# Designing a nanobody against a bacterial ABM domain-containing protein

This site on a bacterial ABM domain-containing protein mixes aromatic and aliphatic side chains with charged and polar ones. A binder has to cover the nonpolar surface while making up for the water it strips from the polar groups. All structures and effects on binding described here are computed, not measured.

Target sequence: MFIVANRIPVAVDWQDEFENRFRQRVGQIDQQAGFVSMQILKPVSEGAPYIVFTSWQDEAAFEAWVQSEGFKLSHQNPLPKEAFTGRPMIEKHQVVIST

Starting nanobody: QVQLVESGGALVQPGGSLRLSCAASGFTVSDYNMRWYRQAPGKEREWVAAIGSSSGVITYEDSVKGRFTISRDDARNTVYLQMNSLKPEDTAVYYCAAIDESLIYVFGNEDEYDHWGQGTQVTVSS

Backbone model:
């Protein structure tokens, strides 16, 4: 199982709108081949980013989704620059232990 | 400074072949999801092919699968699109793009989050 964690520093005034974008779009990613799950993690620690935490059958499934849906999401109904307080980061992991 | 320069676009007859090149500077192509897009007159830009960062996972849009081949030459920092069995519906401006996958959920302006070339015209005419 392949994990993608997108770490996104969202400004406080924009957090509700950021979350609402995912509520409107959850059904699209749920239909993607090889998709397992998505969790939107709201930070509880000061200064921590949101994390869009996704699980995929393999890396190819994630990359196929990014080519079709992630690009669309990045370029439709943009949030303004002030919605973000820093540079997002991506982490990719292979699950090696699961219980 | 990031720069992408496409080349190889031309006028060809149906059934013909072209090879597009995308030379990159200011970054290493293997660190990015490198993609080809195309935009036909009066239509929205559409994804064609991608080669993933590092691992080089390759994906294609269904209508080009089996006809187009994306490849990456890390030594030359260049991405290619080999286009075979060209059809009139392949007529478009073809763009190379470097996609930072950390930005896919930022919901922002293309110019801020992706790097794009100027495009190269491919015309398939009978």
């Amino acid at each position: 199982m392949f994990i993608v964690a997108n770490r996104i520093p969202v400004a406080v005034d924009w957090q509700d709108e950021f979350e609402n974008r995912f509520r409107q779009r959850v059904g699209q990613i749920d239909q993607q081949a090889g998709f397992v799950s998505m969790q939107i993690l709201k930070p509880v620690s000061e200064g921590a980013p949101y994390i869009v935490f996704t699980s995929w059958q393999d890396e190819a499934a994630f990359e196929a989704w990014v080519q079709s849906e992630g690009f669309k999401l990045s370029h439709q109904n943009p949030l303004p620059k002030e919605a973000f307080t820093g540079r997002p980061m991506i982490e990719k992991h292979q699950v090696v232990i699961s219980t | 400074q990031v720069q992408l320069v496409e080349s190889g676009g031309a006028l060809v007859q149906p059934g013909g072949s072209l090879r597009l090149s995308c030379a990159a500077s200011g970054f290493t192509v293997s660190d990015y999801n490198m993609r080809w897009y195309r935009q036909a007159p009066g239509k929205e830009r559409e994804w064609v092919a991608a080669i993933g960062s590092s691992s080089g996972v390759i994906t294609y849009e269904d209508s080009v699968k089996g006809r187009f081949t994306i490849s990456r030459d890390d030594a030359r920092n260049t991405v290619y699109l080999q286009m075979n069995s060209l059809k009139p519906e392949d007529t478009a401006v073809y763009y190379c793009a470097a996609i930072d996958e950390s930005l896919i959920y930022v919901f922002g302006n293309e110019d801020e989050y992706d790097h794009w070339g100027q495009g190269t015209q491919v015309t398939v005419s009978s």

Numbering is sequential along each chain and follows no antibody scheme. Each mutant is made from, and compared with, the best design so far, called the parent.

## 1. Ile99→Leu, Gly108→Leu

With Ile99→Leu and Gly108→Leu in CDR3, predicted affinity rises, and the mutant becomes the parent. Ile99 has no stable partner, whereas Leu99 rests against target Val66. Leu108, like the glycine, only grazes target His75 and Pro78, and also brushes Leu79. Binder Glu101 gains contact with target Phe62. Added nonpolar contact probably helps, though neither leucine is tested alone.

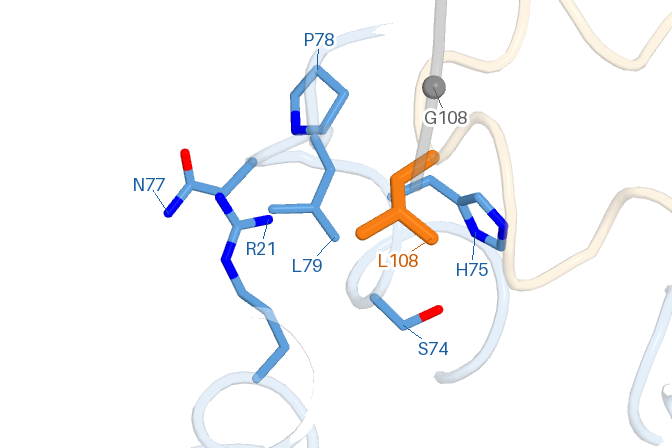
Gly108→Leu, with the old residue gray, the new one orange, and target residues including His75, Pro78 and Leu79 blue. Only one of the repeated predictions is pictured each time, with dashes for its possible hydrogen bonds; a bond that most other predictions lack is treated as absent in the text.

## 2. Arg35→Ser, Tyr105→Arg

Arg35→Ser in CDR1 and Tyr105→Arg in CDR3 give lower predicted affinity. Tyr105 occupies a pocket lined by target Asn6, Phe22, Met38, Val52 and Trp65. Arg105 trades that packing for a backbone hydrogen bond to target His75, plausibly because a charge is costly to bury there. Ser35 also gives up most of the contact with target Gln67.

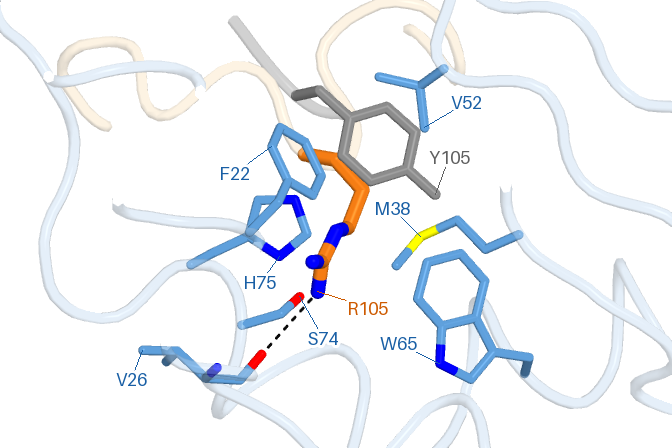
Tyr105→Arg near target Phe22, Met38, Val52 and Trp65.

## 3. Phe107→Asp, Leu108→His

When CDR3 takes Phe107→Asp and Leu108→His, predicted affinity falls. Both parent residues touch the target only lightly in this model, as do their replacements: Asp107 at target Lys81 and His108 at target His75. Binder Tyr113 stops packing against His75. Lost hydrophobicity may matter, but these contacts explain little.

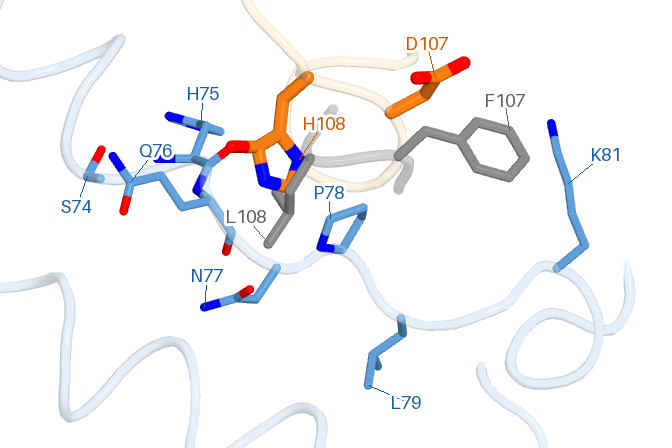
Phe107→Asp and Leu108→His near target His75, Pro78, Leu79 and Lys81.

## 4. Asn33→Arg, Glu101→Tyr, Tyr105→Phe

The mutant combining Asn33→Arg in CDR1 with Glu101→Tyr and Tyr105→Phe in CDR3 has higher predicted affinity and becomes the parent. Arg33 turns a hydrogen bond with target Glu63 into a salt bridge, keeps the bond to Gln67 and lies against Val66.

Glu101 pairs with target Lys92 but sits near the like charge of target Glu63. Tyr101 forfeits that salt bridge, hydrogen-bonds to Glu63 and packs against target Phe62, Ile90 and Lys92. Phe105 stays in the pocket without a hydroxyl and adds a backbone hydrogen bond to target His75. Better charge matching around Glu63 is a likely contributor, but the credit cannot be divided.

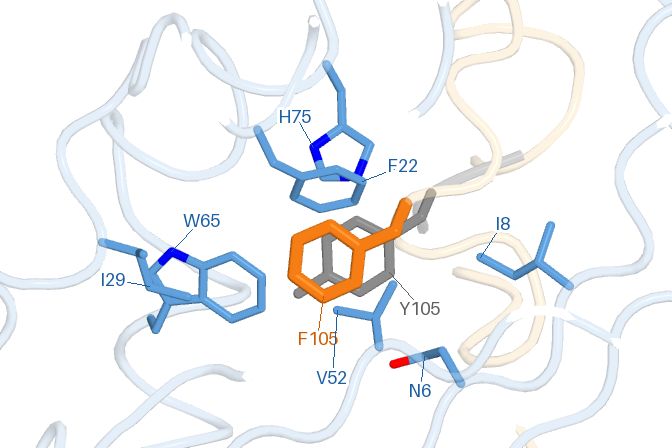
Tyr105→Phe among target Asn6, Phe22, Val52, Trp65 and His75.

## 5. Phe107→Leu

Phe107→Leu alone lowers predicted affinity. In this parent, the ring lies against target Phe18, Arg21, Phe22, His75 and Leu79. Leucine preserves the backbone hydrogen bond with Leu79 but no longer reaches Phe22 or His75, suggesting that this patch needs a broad side chain as well as a hydrophobic one.

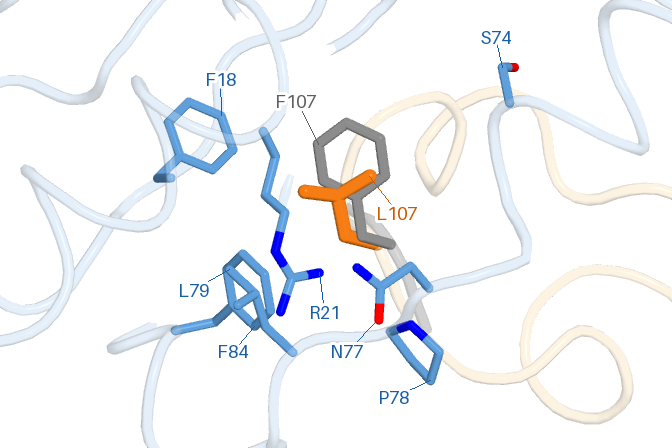
Phe107→Leu beside target Phe18, Arg21 and Leu79.

## 6. Arg33→Asn, Phe105→Tyr, Glu112→Asp

With the reversions Arg33→Asn and Phe105→Tyr, plus Glu112→Asp in CDR3, predicted affinity is lower. Asn33 offers target Glu63 a hydrogen bond in place of a salt bridge, and the shorter Asp112 scarcely reaches its former partner, target Lys81. Tyr105 loses contact with target Thr54 and Trp65. Weaker charge pairing and a changed pocket fit could both contribute.

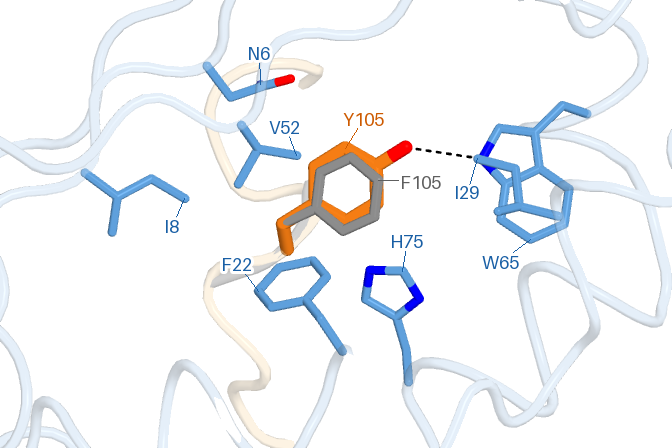
Phe105→Tyr among target Asn6, Phe22, Val52 and Trp65.

## 7. Phe105→Thr

After Phe105→Thr, predicted affinity falls sharply. Threonine hydrogen-bonds to target Asn6 but abandons Phe22, Val52, Thr54 and Trp65. Binder Leu99 also comes away from target Val66 and Phe71. A new polar bond apparently cannot pay for an underfilled pocket.

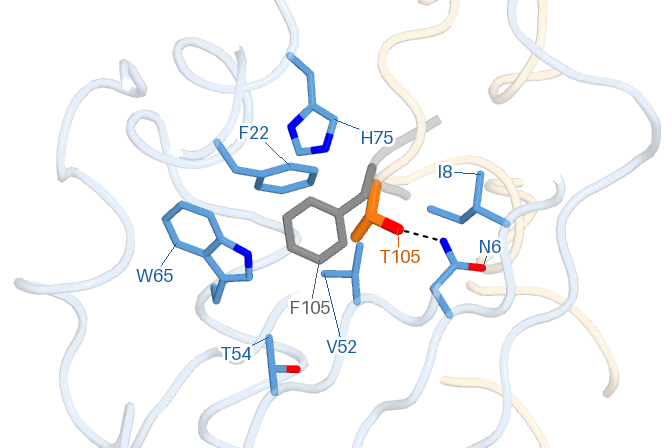
Phe105→Thr with target Asn6, Phe22, Thr54 and Trp65.

## 8. Ile104→Thr, Asn109→Phe, Tyr113→Phe

The CDR3 substitutions Ile104→Thr, Asn109→Phe and Tyr113→Phe leave predicted affinity far lower. The mutant cannot be placed reliably, so its contacts are unknown. In the parent, Ile104 nestles among target Phe62, Trp65 and Phe71, while Asn109 and Tyr113 meet target Pro78 and His75, respectively. A smaller, polar residue facing that aromatic cluster is one possible cause.

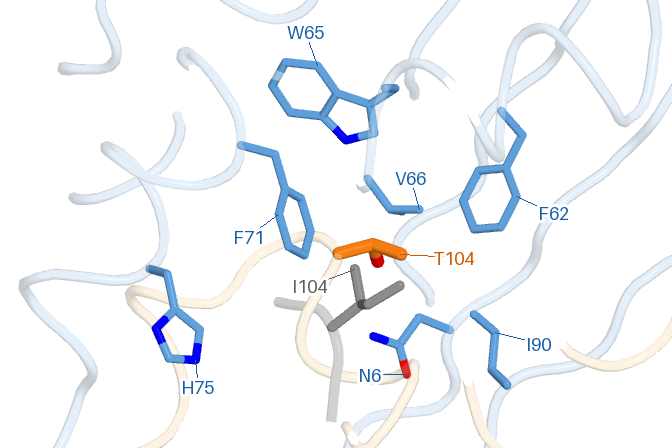
Ile104→Thr near target Phe62, Trp65 and Phe71.

## 9. Ser53→Asp, Ser55→Leu, Phe105→Pro

Ser53→Asp and Ser55→Leu in CDR2, together with Phe105→Pro, make predicted affinity fall steeply. No dependable binding geometry emerges. The parent's Ser53 and Ser55 hydrogen-bond to target Lys92 and Glu59, respectively. Proline removes both the pocket-filling ring and a backbone NH, which could disrupt CDR3, although its effect is not isolated.

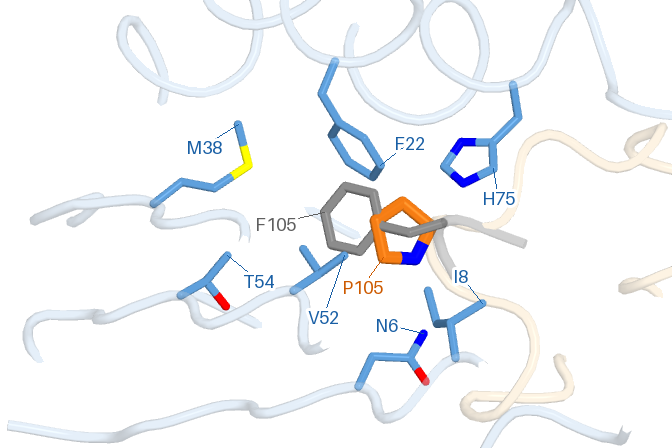
Phe105→Pro near target Phe22, Met38, Val52 and His75.

## 10. Arg33→Asn, Val57→Arg, Tyr101→Lys

For Arg33→Asn, Val57→Arg and Tyr101→Lys, predicted affinity is much lower, and the modelled complex is uncertain. The substitutions remove the arginine that pairs with target Glu63, the CDR2 valine against target Glu59, Ala60 and Glu63, and the ring at position 101. Lys101 might also be repelled by target Lys92.

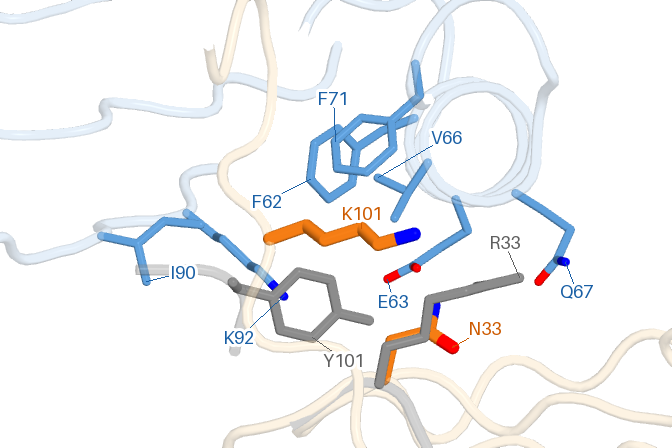
Tyr101→Lys and Arg33→Asn, overlaid on the parent's pose, near target Phe62, Glu63 and Lys92.

## 11. Leu99→Val, Tyr101→Arg

Pairing Leu99→Val with Tyr101→Arg greatly lowers predicted affinity and yields no trustworthy pose. Valine may be too short to reach target Val66 and Phe71 as Leu99 does. Arginine could complement target Glu63, but it replaces a well-packed ring with a positive charge near target Lys92.

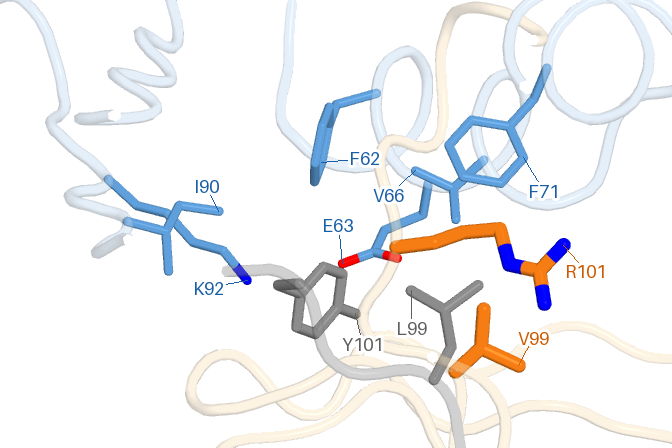
Tyr101→Arg and Leu99→Val, overlaid on the parent's pose, near target Glu63, Val66, Phe71 and Lys92.

## 12. Ser55→Pro

With Ser55→Pro in CDR2, predicted affinity rises, and this mutant is the new parent. The serine's hydrogen bond to target Glu59 disappears, and proline makes no lasting contact, so the contacts do not explain the gain. Proline may stiffen the loop in a useful shape.

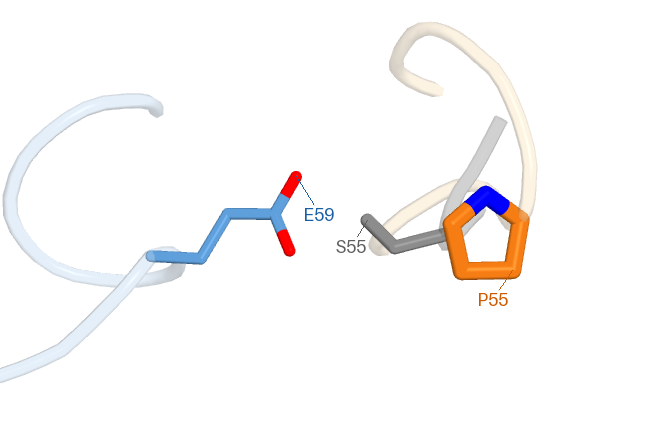
Ser55→Pro beside target Glu59.

## 13. Ala50→Arg, Ser53→Asp, Val57→Asp

Ala50→Arg, Ser53→Asp and Val57→Asp in CDR2 give far lower predicted affinity. Where Ala50 only skims target Gln67, Arg50 forms a salt bridge with target Glu63. However, Asp53 loses the hydrogen bond to target Lys92, and Asp57 loses the valine's packing, perhaps repelled by target Glu59 and Glu63. Binder Tyr101, Ile104 and Phe105 each lose a contact with target Asn6.

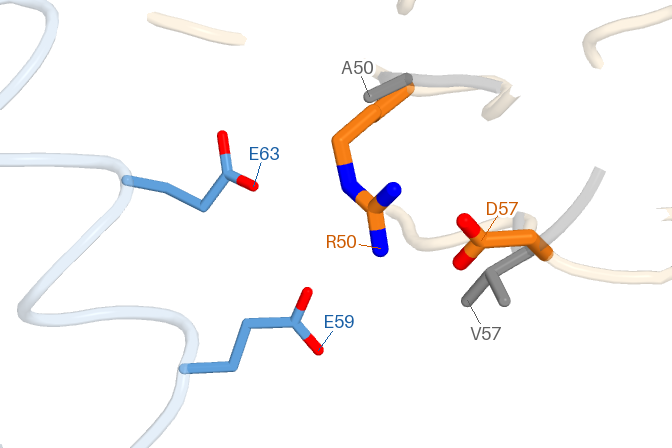
Val57→Asp and Ala50→Arg near target Glu59 and Glu63, with the parent overlaid on the mutant's pose.

## 14. Leu103→Ile, Glu112→Lys

When CDR3 carries Leu103→Ile and Glu112→Lys, predicted affinity falls a long way. Ile103 leaves the leucine's place against target Pro88 and merely brushes target His75. Lys112 cannot keep the salt bridge with the likewise positive target Lys81. The backbone hydrogen bond to target Asn6 passes from binder Tyr101 to Ser102, suggesting that the loop slips.

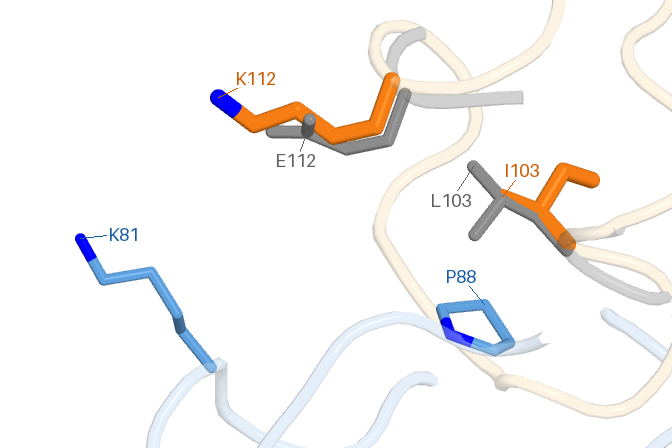
Leu103→Ile and Glu112→Lys with target Pro88 and Lys81.

## 15. Phe105→Val

The Phe105→Val mutant has much lower predicted affinity. Valine retains target Asn6 and Val52 but misses Phe22, Met38, Thr54 and Trp65. Backbone hydrogen bonds also go, from position 105 to target His75 and from binder Tyr101 and Ile104 to target Asn6. Being nonpolar seems insufficient for so small a side chain.

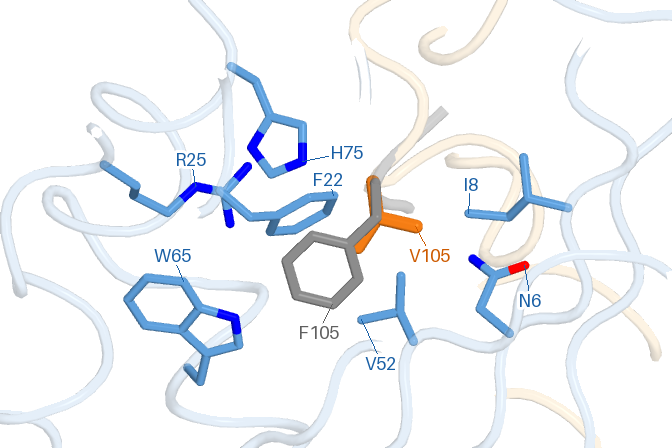
Phe105→Val among target Asn6, Phe22, Val52 and Trp65.

## 16. Phe105→Leu

With Phe105→Leu, predicted affinity falls steeply. Leucine reaches target Phe22, Val52 and Trp65 and keeps the backbone bond to His75, but loses Asn6, Met38 and Thr54. Target Asn6 again exchanges binder Tyr101 for Ser102 as a hydrogen-bond partner. A flat ring probably both fills the pocket and holds the neighbouring backbone in register.

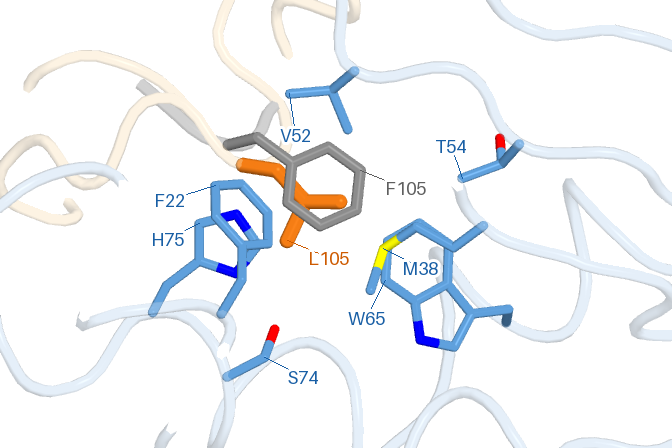
Phe105→Leu among target Phe22, Met38, Thr54 and Trp65.

## 17. Arg33→Asp, Val106→Ser, Leu108→Asp

After Arg33→Asp, Val106→Ser and Leu108→Asp, predicted affinity is far lower, with no reliable placement of the nanobody. In the parent's geometry, Asp33 would face the like charge of target Glu63. Val106 covers target Ile8, Phe84 and Pro88, and Leu108 also meets Phe84, a nonpolar surface that presumably suits serine and aspartate poorly.

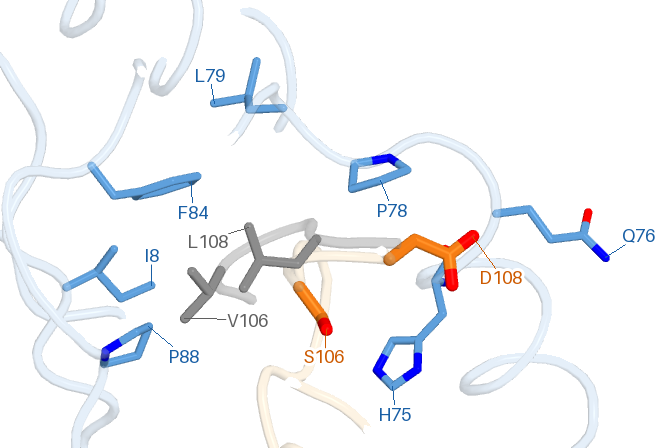
Val106→Ser and Leu108→Asp near target Ile8, Phe84 and Pro88.

## 18. Tyr101→Ser, Phe105→His

Tyr101→Ser with Phe105→His sharply lowers predicted affinity and leaves the pose unresolved. Serine is probably too small to span target Phe62, Glu63, Ile90 and Lys92 as tyrosine does. Histidine is aromatic, but smaller and more polar than the phenylalanine in the pocket. Either substitution could be responsible.

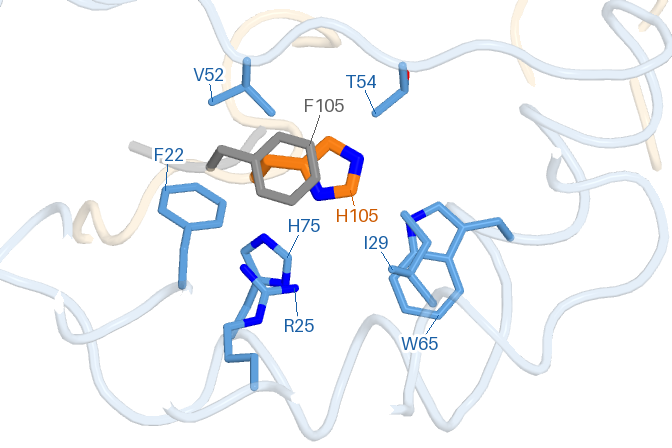
Phe105→His near target Phe22, Val52, Thr54 and Trp65.

## 19. Phe107→Asn, Glu112→Tyr

With Phe107→Asn and Glu112→Tyr, predicted affinity is much lower. Asn107 lies against target Pro78, having lost the ring's packing and the backbone bond with target Leu79. Tyr112 finds no stable partner to replace target Lys81, and binder Ile104 no longer packs against target Asn6. Both the lost burial and the lost salt bridge may count.

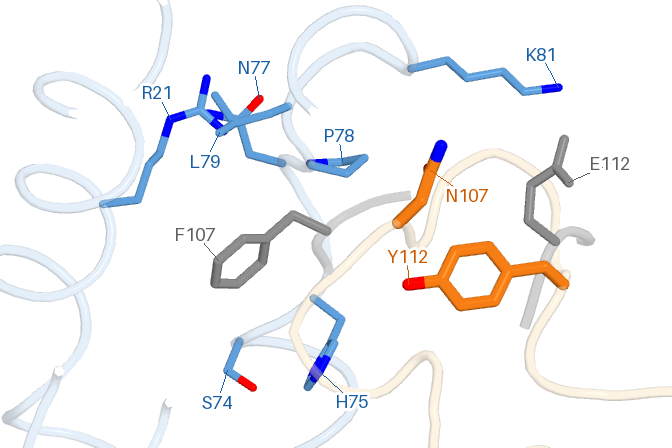
Phe107→Asn and Glu112→Tyr near target Arg21, Pro78, Leu79 and Lys81.

## The resulting design

Mutant 12 is the best overall. It carries Asn33→Arg, Ser55→Pro, Ile99→Leu, Glu101→Tyr, Tyr105→Phe and Gly108→Leu. Its predicted affinity is far higher than the starting nanobody's, and its interface is modelled with confidence.

Final sequence: QVQLVESGGALVQPGGSLRLSCAASGFTVSDYRMRWYRQAPGKEREWVAAIGSSPGVITYEDSVKGRFTISRDDARNTVYLQMNSLKPEDTAVYYCAALDYSLIFVFLNEDEYDHWGQGTQVTVSS

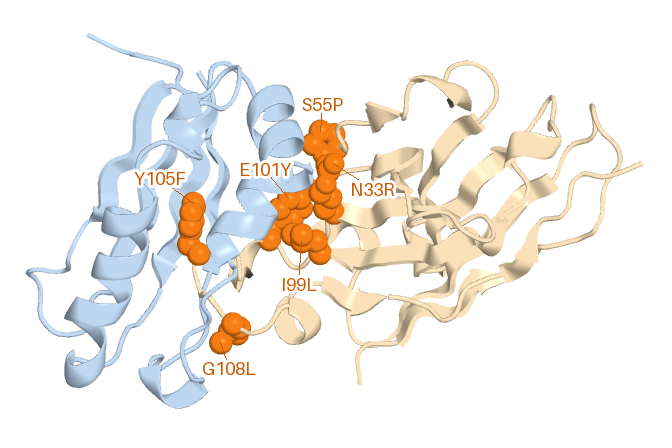
The whole final complex, with the target pale blue, the binder pale orange and side chains that differ from the start as orange spheres.

## What the predictions favor

CDR3 carries most of the interface, and single substitutions make the clearest case for phenylalanine at binder positions 105 and 107. Phe105 fills the pocket around target Phe22, Val52 and Trp65, while Phe107 spans the patch between target Phe18 and Leu79. Proline at binder position 55 also helps without a steady contact.

Evidence elsewhere comes from combined substitutions and is less certain. The predictions favor aliphatic side chains at binder positions 99, 103, 104, 106 and 108, and tyrosine at 101, between target Glu63 and Lys92. They also favor Arg33 opposite target Glu63 and Glu112 opposite target Lys81.

They disfavor small, aliphatic or charged residues at binder position 105, polar replacements along the hydrophobic stretch of CDR3, a charge of either sign at 101, acids facing target Glu59 and Glu63, and changes that disturb the CDR3 backbone's hydrogen bonds to target Asn6.